Engineer: The target is a nuclear transport factor 2 family protein from Alphaproteobacteria, possibly just one domain of it.

Target sequence: MIKKNNIENYVKLFESLNLENLNKFDKLLDENIYFEDPFNKVYGIENFKRIFSNTLNKLDNVEFKVLNIISKNNIYIIKWEMIYFAFNKNNSIFGLSEVTIGANKKIVSHIDYWDSYNNFYTKIPIFGLIFKFVLSLVRKRI

Starting minibinder: MTDEELVEGAVSFVQVLWAFNVDDDELLYEQRREYSRVTGASEEELKAIFDEAKEMDKKGLGRAALEWYRRELEELLKRLSQ

Predicted structure:
Amino acid sequence: MIKKNNIENYVKLFESLNLENLNKFDKLLDENIYFEDPFNKVYGIENFKRIFSNTLNKLDNVEFKVLNIISKNNIYIIKWEMIYFAFNKNNSIFGLSEVTIGANKKIVSHIDYWDSYNNFYTKIPIFGLIFKFVLSLVRKRI
Amino acid sequence: MTDEELVEGAVSFVQVLWAFNVDDDELLYEQRREYSRVTGASEEELKAIFDEAKEMDKKGLGRAALEWYRRELEELLKRLSQ
Repeated sequence: MIKKNNIENYVKLFESLNLENLNKFDKLLDENIYFEDPFNKVYGIENFKRIFSNTLNKLDNVEFKVLNIISKNNIYIIKWEMIYFAFNKNNSIFGLSEVTIGANKKIVSHIDYWDSYNNFYTKIPIFGLIFKFVLSLVRKRI
Repeated sequence: MTDEELVEGAVSFVQVLWAFNVDDDELLYEQRREYSRVTGASEEELKAIFDEAKEMDKKGLGRAALEWYRRELEELLKRLSQ
């Protein structure tokens, strides 16, 4: 009986991710993994790790929580929350990831779907200055 | 708002933009304009400080760039409050 794929370890790694354990992705990811989110489109394990090392290096108290996993065949839809500290408070981003497992049981594709406008520009409280700025942009478009 | 809150807001804004690799010149311009309006600092001086910090970050000085940016803003606001 073969019941092995890397999704469970992938999720566990994200939930414990820090600057010291990024190399644990090396055995989970296909060499040419495709990663996409609202701001990034990259290929390869090193570029993948660079995106998350940048996030972890710039933000404090980054935590990923996996809320639900649904799958069909080799495609997994993962609902998650990312928490980080900025603007003197905890902030959250909620999103979905489409994660595809290749024939070698490694992750070949990870595509994040989250709303950058509602998670950055309108929902992240920014004391005074930036909050008023975000509202100014919304009013200007309307 | 206190000077400390104004500096923290500006640093957090840059911190978040860089952490998520956001490249939005219009957002940066509008933030700079509002910061200038609230603090009295010139938009040109604010841009110069930000551009230097961004060059430091491009060289891989991440946290050091943010710390330098914070210190420059603290000094700027101190000068304006004399």

Analyst: All the structures and binding effects here come from computation, not measurement.

Engineer: What does L66F do, in the binder's fourth helix?

Analyst: Predicted binding is stronger, so this becomes the parent sequence. Leucine only grazes the target's K58, while the larger ring rests against it, perhaps covering the lysine's hydrocarbon stem better. The binder's W18 loses contact with that lysine, and its N21 gains a hydrogen bond to target N54.

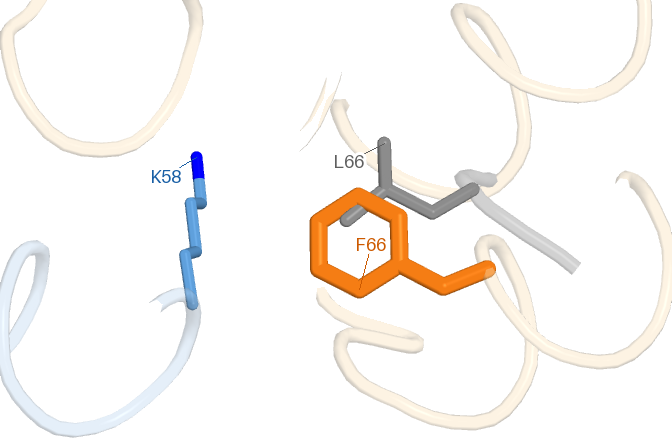
L66F beside target K58, with the old side chain gray, the new one orange and target residues blue. In every panel, a dashed line is a polar contact in that particular model; a bond that most other predictions lack is treated as absent in the text.

Engineer: What about A19I, in the first helix, together with F66E?

Analyst: That mutant is far less likely to bind, by the model. Alanine touches target K58 and L59, but isoleucine keeps only L59, and its backbone hydrogen bond moves from target N54 to T55. Glutamate gives up the ring's contact with K58. The binder also repositions, losing hydrogen bonds from its S12 and Q15. Either change could be responsible.

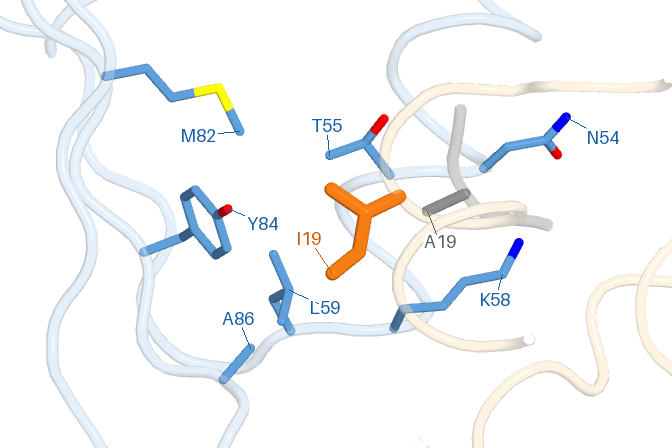
A19I near target N54, T55, K58 and L59.

Engineer: And A19G with L28I?

Analyst: Predicted binding is stronger, and both changes enter the parent sequence. Glycine forms a backbone-to-backbone hydrogen bond with target T55, plausibly because losing the methyl lets the chains approach. The binder's Q15, F20 and N21 gain hydrogen bonds to target D60, N40 and I51, respectively, though N21 loses its own to N40. Neither residue at 28, in the second helix, holds a target contact, but the pairing leaves the credit uncertain.

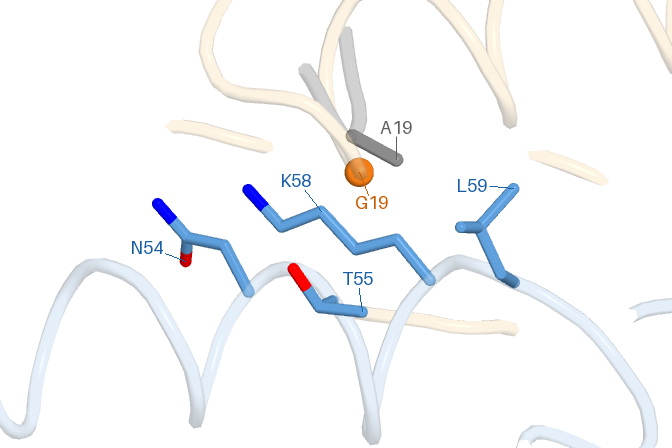
A19G beside target N54, T55, K58 and L59.

Engineer: How does Q31V with G62L fare?

Analyst: It is much less likely to bind, by the model, which cannot place it reliably on the target. In the parent, Q31 in the second helix brushes target I124, I126 and F127, and G62 in the fourth brushes N57. Leucine might crowd that spot, or valine might weaken its helix, but these faint contacts don't settle it.

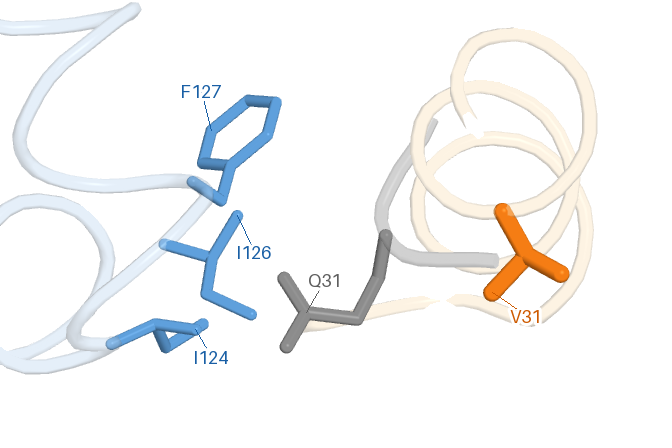
Q31V laid onto the parent's pose, near target I124, I126 and F127.

Engineer: What happens with Q15Y, in the first helix?

Analyst: Predicted binding is far weaker. Glutamine hydrogen-bonds to the target's K58 backbone and to D60, whereas tyrosine just leans on K58. The binder's G19 also loses its backbone-to-backbone bond with target T55. A bulky ring seems a poor substitute for a flexible amide here.

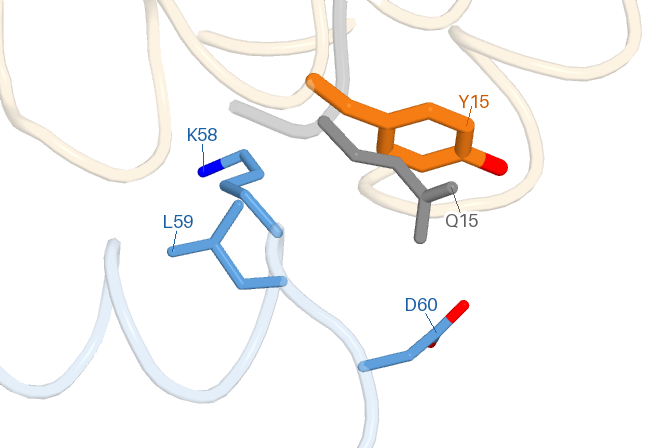
Q15Y next to target K58, L59 and D60.

Engineer: Suppose we combine F13K and E34R.

Analyst: The mutant is less likely to bind, by the model. In the first helix, F13 touches target I124, while lysine lies against F87 instead. In the second, E34 touches target I126 and I130, while arginine finds no lasting partner. The binder's Q15 also loses its bond to target D60. Positive charge may suit these greasy surfaces poorly, though the two effects can't be separated.

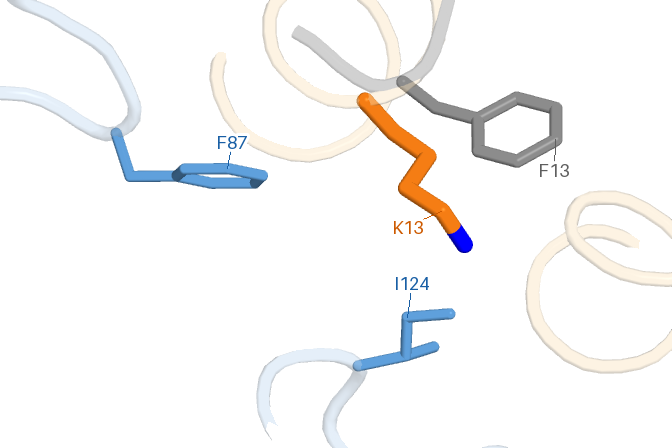
F13K with target F87 and I124.

Engineer: What about E34M with D57W?

Analyst: Predicted binding is much weaker. Methionine keeps contact with target I130 and swaps I126 for F127. The binder's D57, in the third helix, forms a salt bridge with target K58, which tryptophan can only lie against. The lost charge pair is the likelier cause, although both positions change.

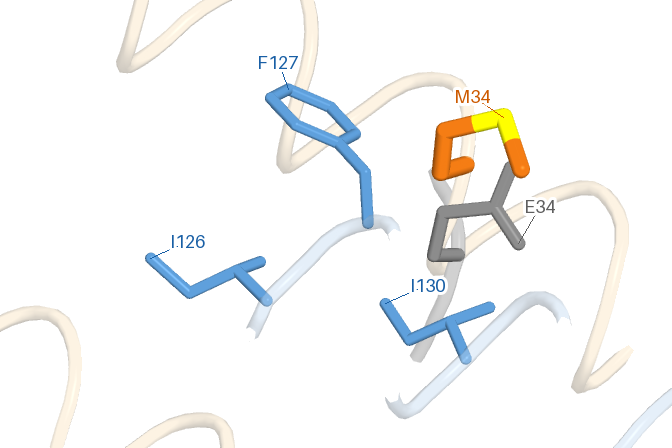
E34M among target I126, F127 and I130.

Engineer: And G19Q alone?

Analyst: It is far less likely to bind, by the model. Glutamine hydrogen-bonds to target T55 and touches K58 and L59, but glycine's backbone bonds disappear and the binder sits differently. Its V16 leaves target L59 and F87, and its F20 loses the bond to N40. The added side chain probably props the two backbones apart.

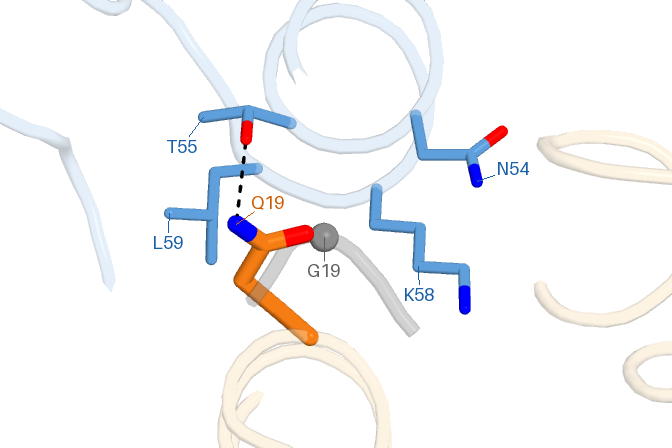
G19Q against target N54, T55, K58 and L59.

Engineer: What do S12D and R63Y do together?

Analyst: They make predicted binding weaker. In the first helix, aspartate keeps serine's hydrogen bond to the target's F87 backbone but loses contact with A86. In the fourth, tyrosine drops arginine's salt bridge to target D60 and its bonds to the N57 and L59 backbones. The binder's Q15 lets go of D60 too. Losing arginine's polar network could explain this, though S12D may contribute.

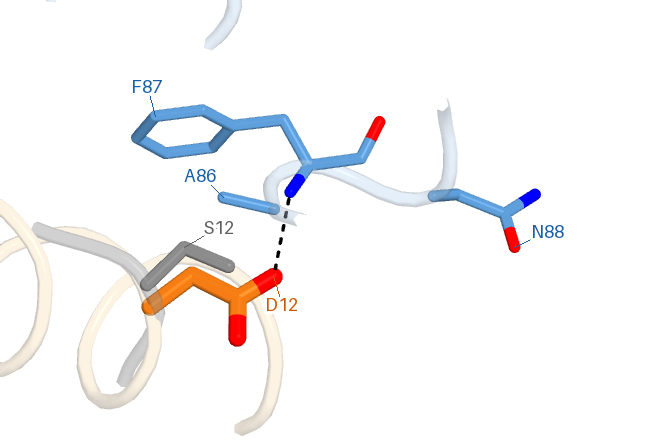
S12D beside target A86, F87 and N88.

Engineer: How about E8A, early in the first helix?

Analyst: Predicted binding is about the same, so the parent keeps E8. Glutamate only skims target N88, and alanine has no stable contact, which suggests this edge position contributes little.

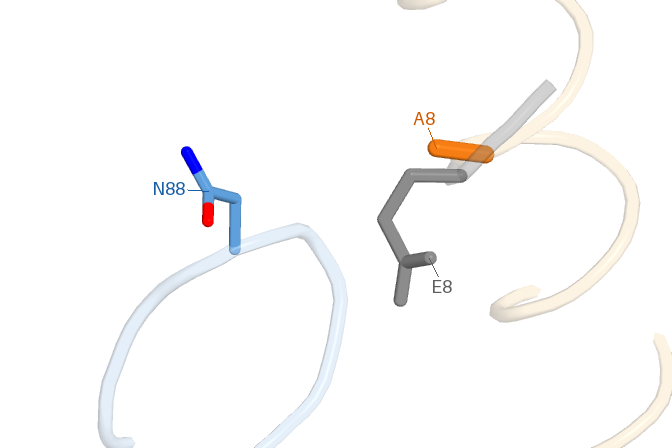
E8A near target N88.

Engineer: And Q15D?

Analyst: By the model, that mutant is much less likely to bind. Aspartate loses glutamine's bonds to the target's K58 backbone and D60, and scarcely reaches K58 and L59. It is shorter, cannot donate those bonds and may repel D60. As with tyrosine, the missing amide seems to matter.

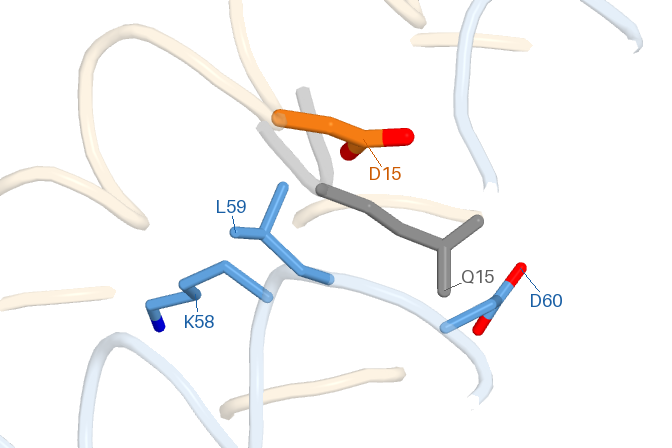
Q15D beside target K58, L59 and D60.

Engineer: What comes of F13L with E34D?

Analyst: Predicted binding is essentially unchanged, and the parent stays. Leucine keeps phenylalanine's contact with target I124 and adds F87, so a smaller hydrophobic residue appears adequate. Aspartate loses target I130 and only brushes I126 and F127. The two changes could also offset each other.

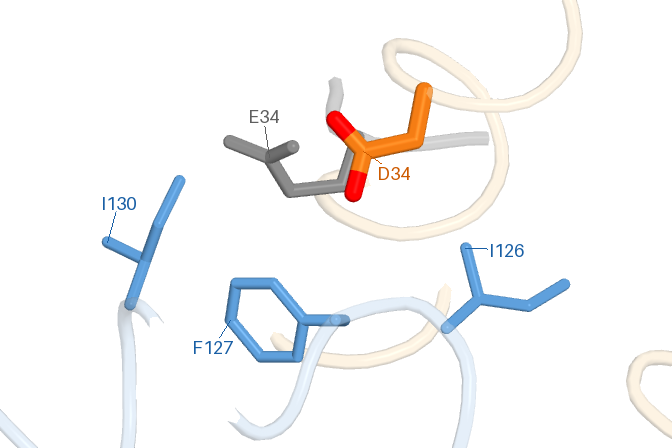
E34D near target I126, F127 and I130.

Engineer: What if G19Y comes with F20R?

Analyst: The pair is less likely to bind, by the model. Tyrosine loses glycine's backbone bonds but spreads over target T55, K58, L59, M82 and F120. The binder's F20 fills a hydrophobic pocket of target F39, L59, M82, Y84, I93, W114 and F120. Arginine keeps only F39, turning to a salt bridge with target D37 and hydrogen bonds to I51 and T55. Tyrosine's partial cover of the pocket may explain why the drop is smaller than with G19Q.

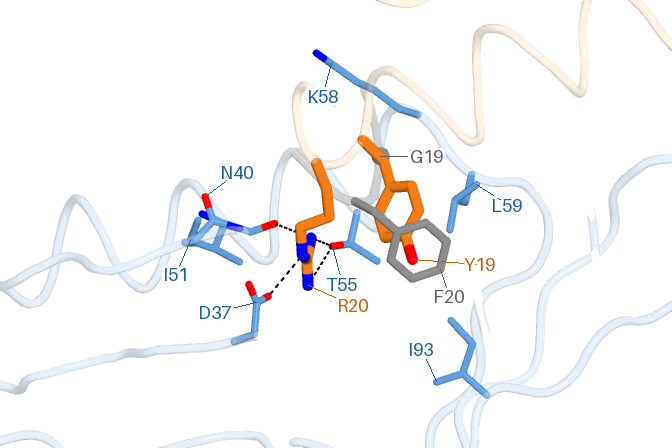
G19Y and F20R among target D37, N40, I51, T55, K58, L59 and I93.

Engineer: And E34S by itself?

Analyst: It is about as likely to bind as the parent, by the model, and isn't kept. Serine touches target F127 in place of I126 and I130. Glutamate's contacts therefore look dispensable, which casts more suspicion on F13K and D57W in the earlier pairs without proving either responsible.

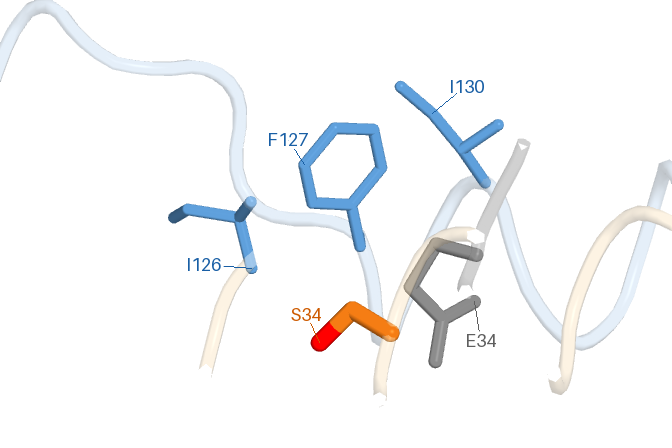
E34S alongside target I126, F127 and I130.

Engineer: What does F20H do, at the end of the first helix?

Analyst: Predicted binding is weaker. Histidine retains target F39, W114 and the backbone bond to N40, but loses L59, M82, Y84, I93 and F120. The smaller, more polar ring apparently fills this oily pocket less well.

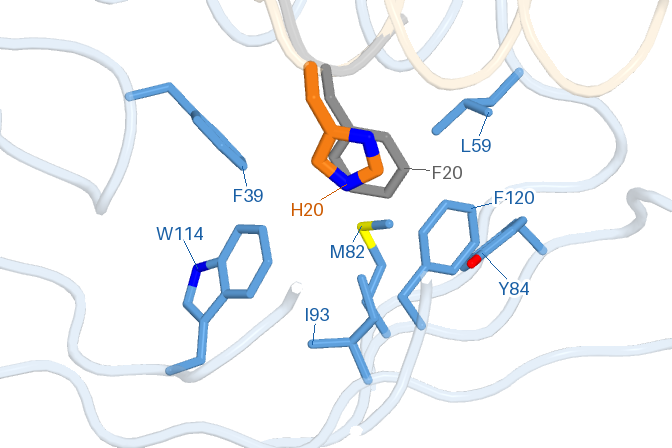
F20H amid target F39, L59, M82, Y84, I93, W114 and F120.

Engineer: What about F66L, restoring the original leucine?

Analyst: The mutant is more likely to bind, by the model, and becomes the parent sequence. Leucine now rests on target K58, as phenylalanine does. The binder's W18 regains that lysine, and its R63 adds contact with target N57 and a bond to the K58 backbone. Since phenylalanine is favored before A19G and L28I, the preference seems to depend on context, with leucine perhaps leaving its neighbors more room.

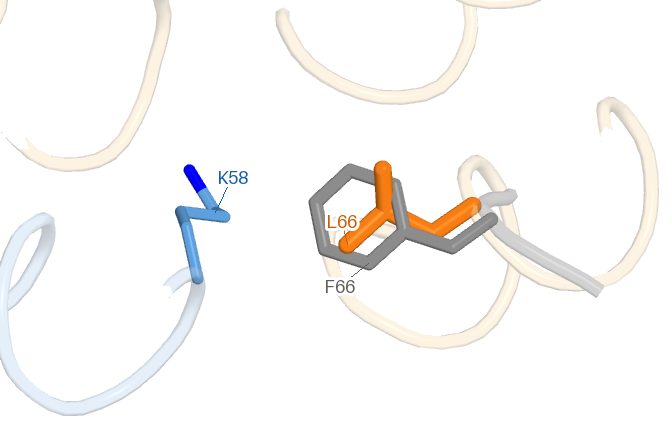
F66L next to target K58.

Engineer: And D57I?

Analyst: Predicted binding is far weaker. Isoleucine touches target K58 but cannot form aspartate's salt bridge, and the new contacts of the binder's W18 and R63 disappear. This single change fits the D57W result, suggesting that hydrophobic contact cannot replace the charge pair.

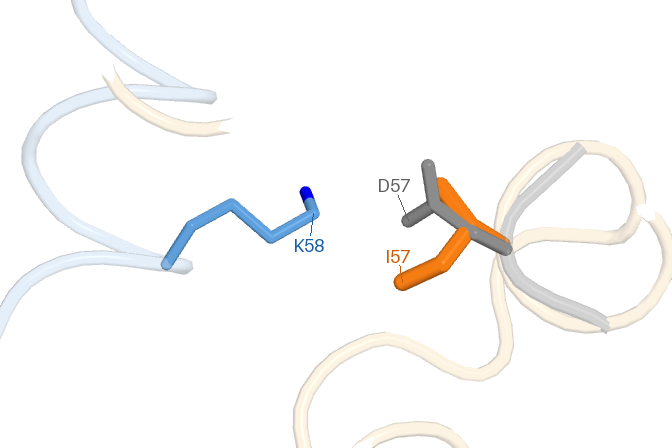
D57I beside target K58.

Engineer: Which design comes out best overall?

Analyst: The current parent, which differs from the start only by A19G and L28I. Its predicted binding is much stronger than the starting design's, and its interface is modelled with confidence.

Final sequence: MTDEELVEGAVSFVQVLWGFNVDDDELIYEQRREYSRVTGASEEELKAIFDEAKEMDKKGLGRAALEWYRRELEELLKRLSQ

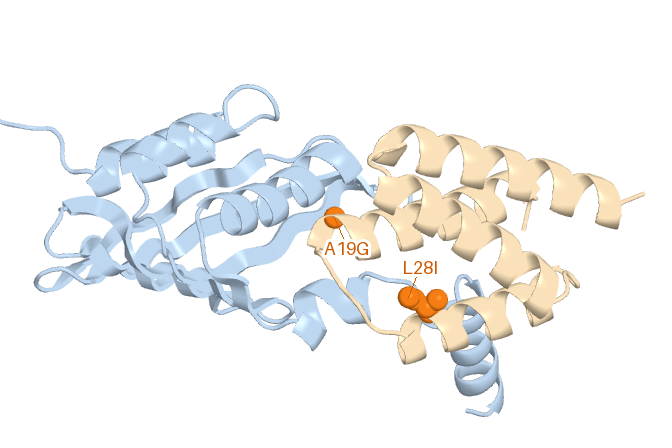
The final complex, with the target pale blue, the binder pale orange and side chains that differ from the start as orange spheres.

Engineer: So what does this target want from a binder?

Analyst: The predictions favor a large hydrophobic ring at binder position 20, filling the pocket around target F39, M82 and W114, with glycine at 19 allowing a close approach to target T55. Around target K58 and D60, they favor glutamine at binder position 15 for hydrogen bonds and aspartate at 57 for the salt bridge. Leucine suits 66 in this background.

Less certainly, since the evidence comes from paired changes, they favor keeping the binder's S12, Q31, G62 and R63, and a hydrophobic residue at 13. Position 8 tolerates alanine, and 34 tolerates serine. The changes to avoid are bulk at 19, polar residues at 20, a ring or acid at 15, and hydrophobic replacements at 57.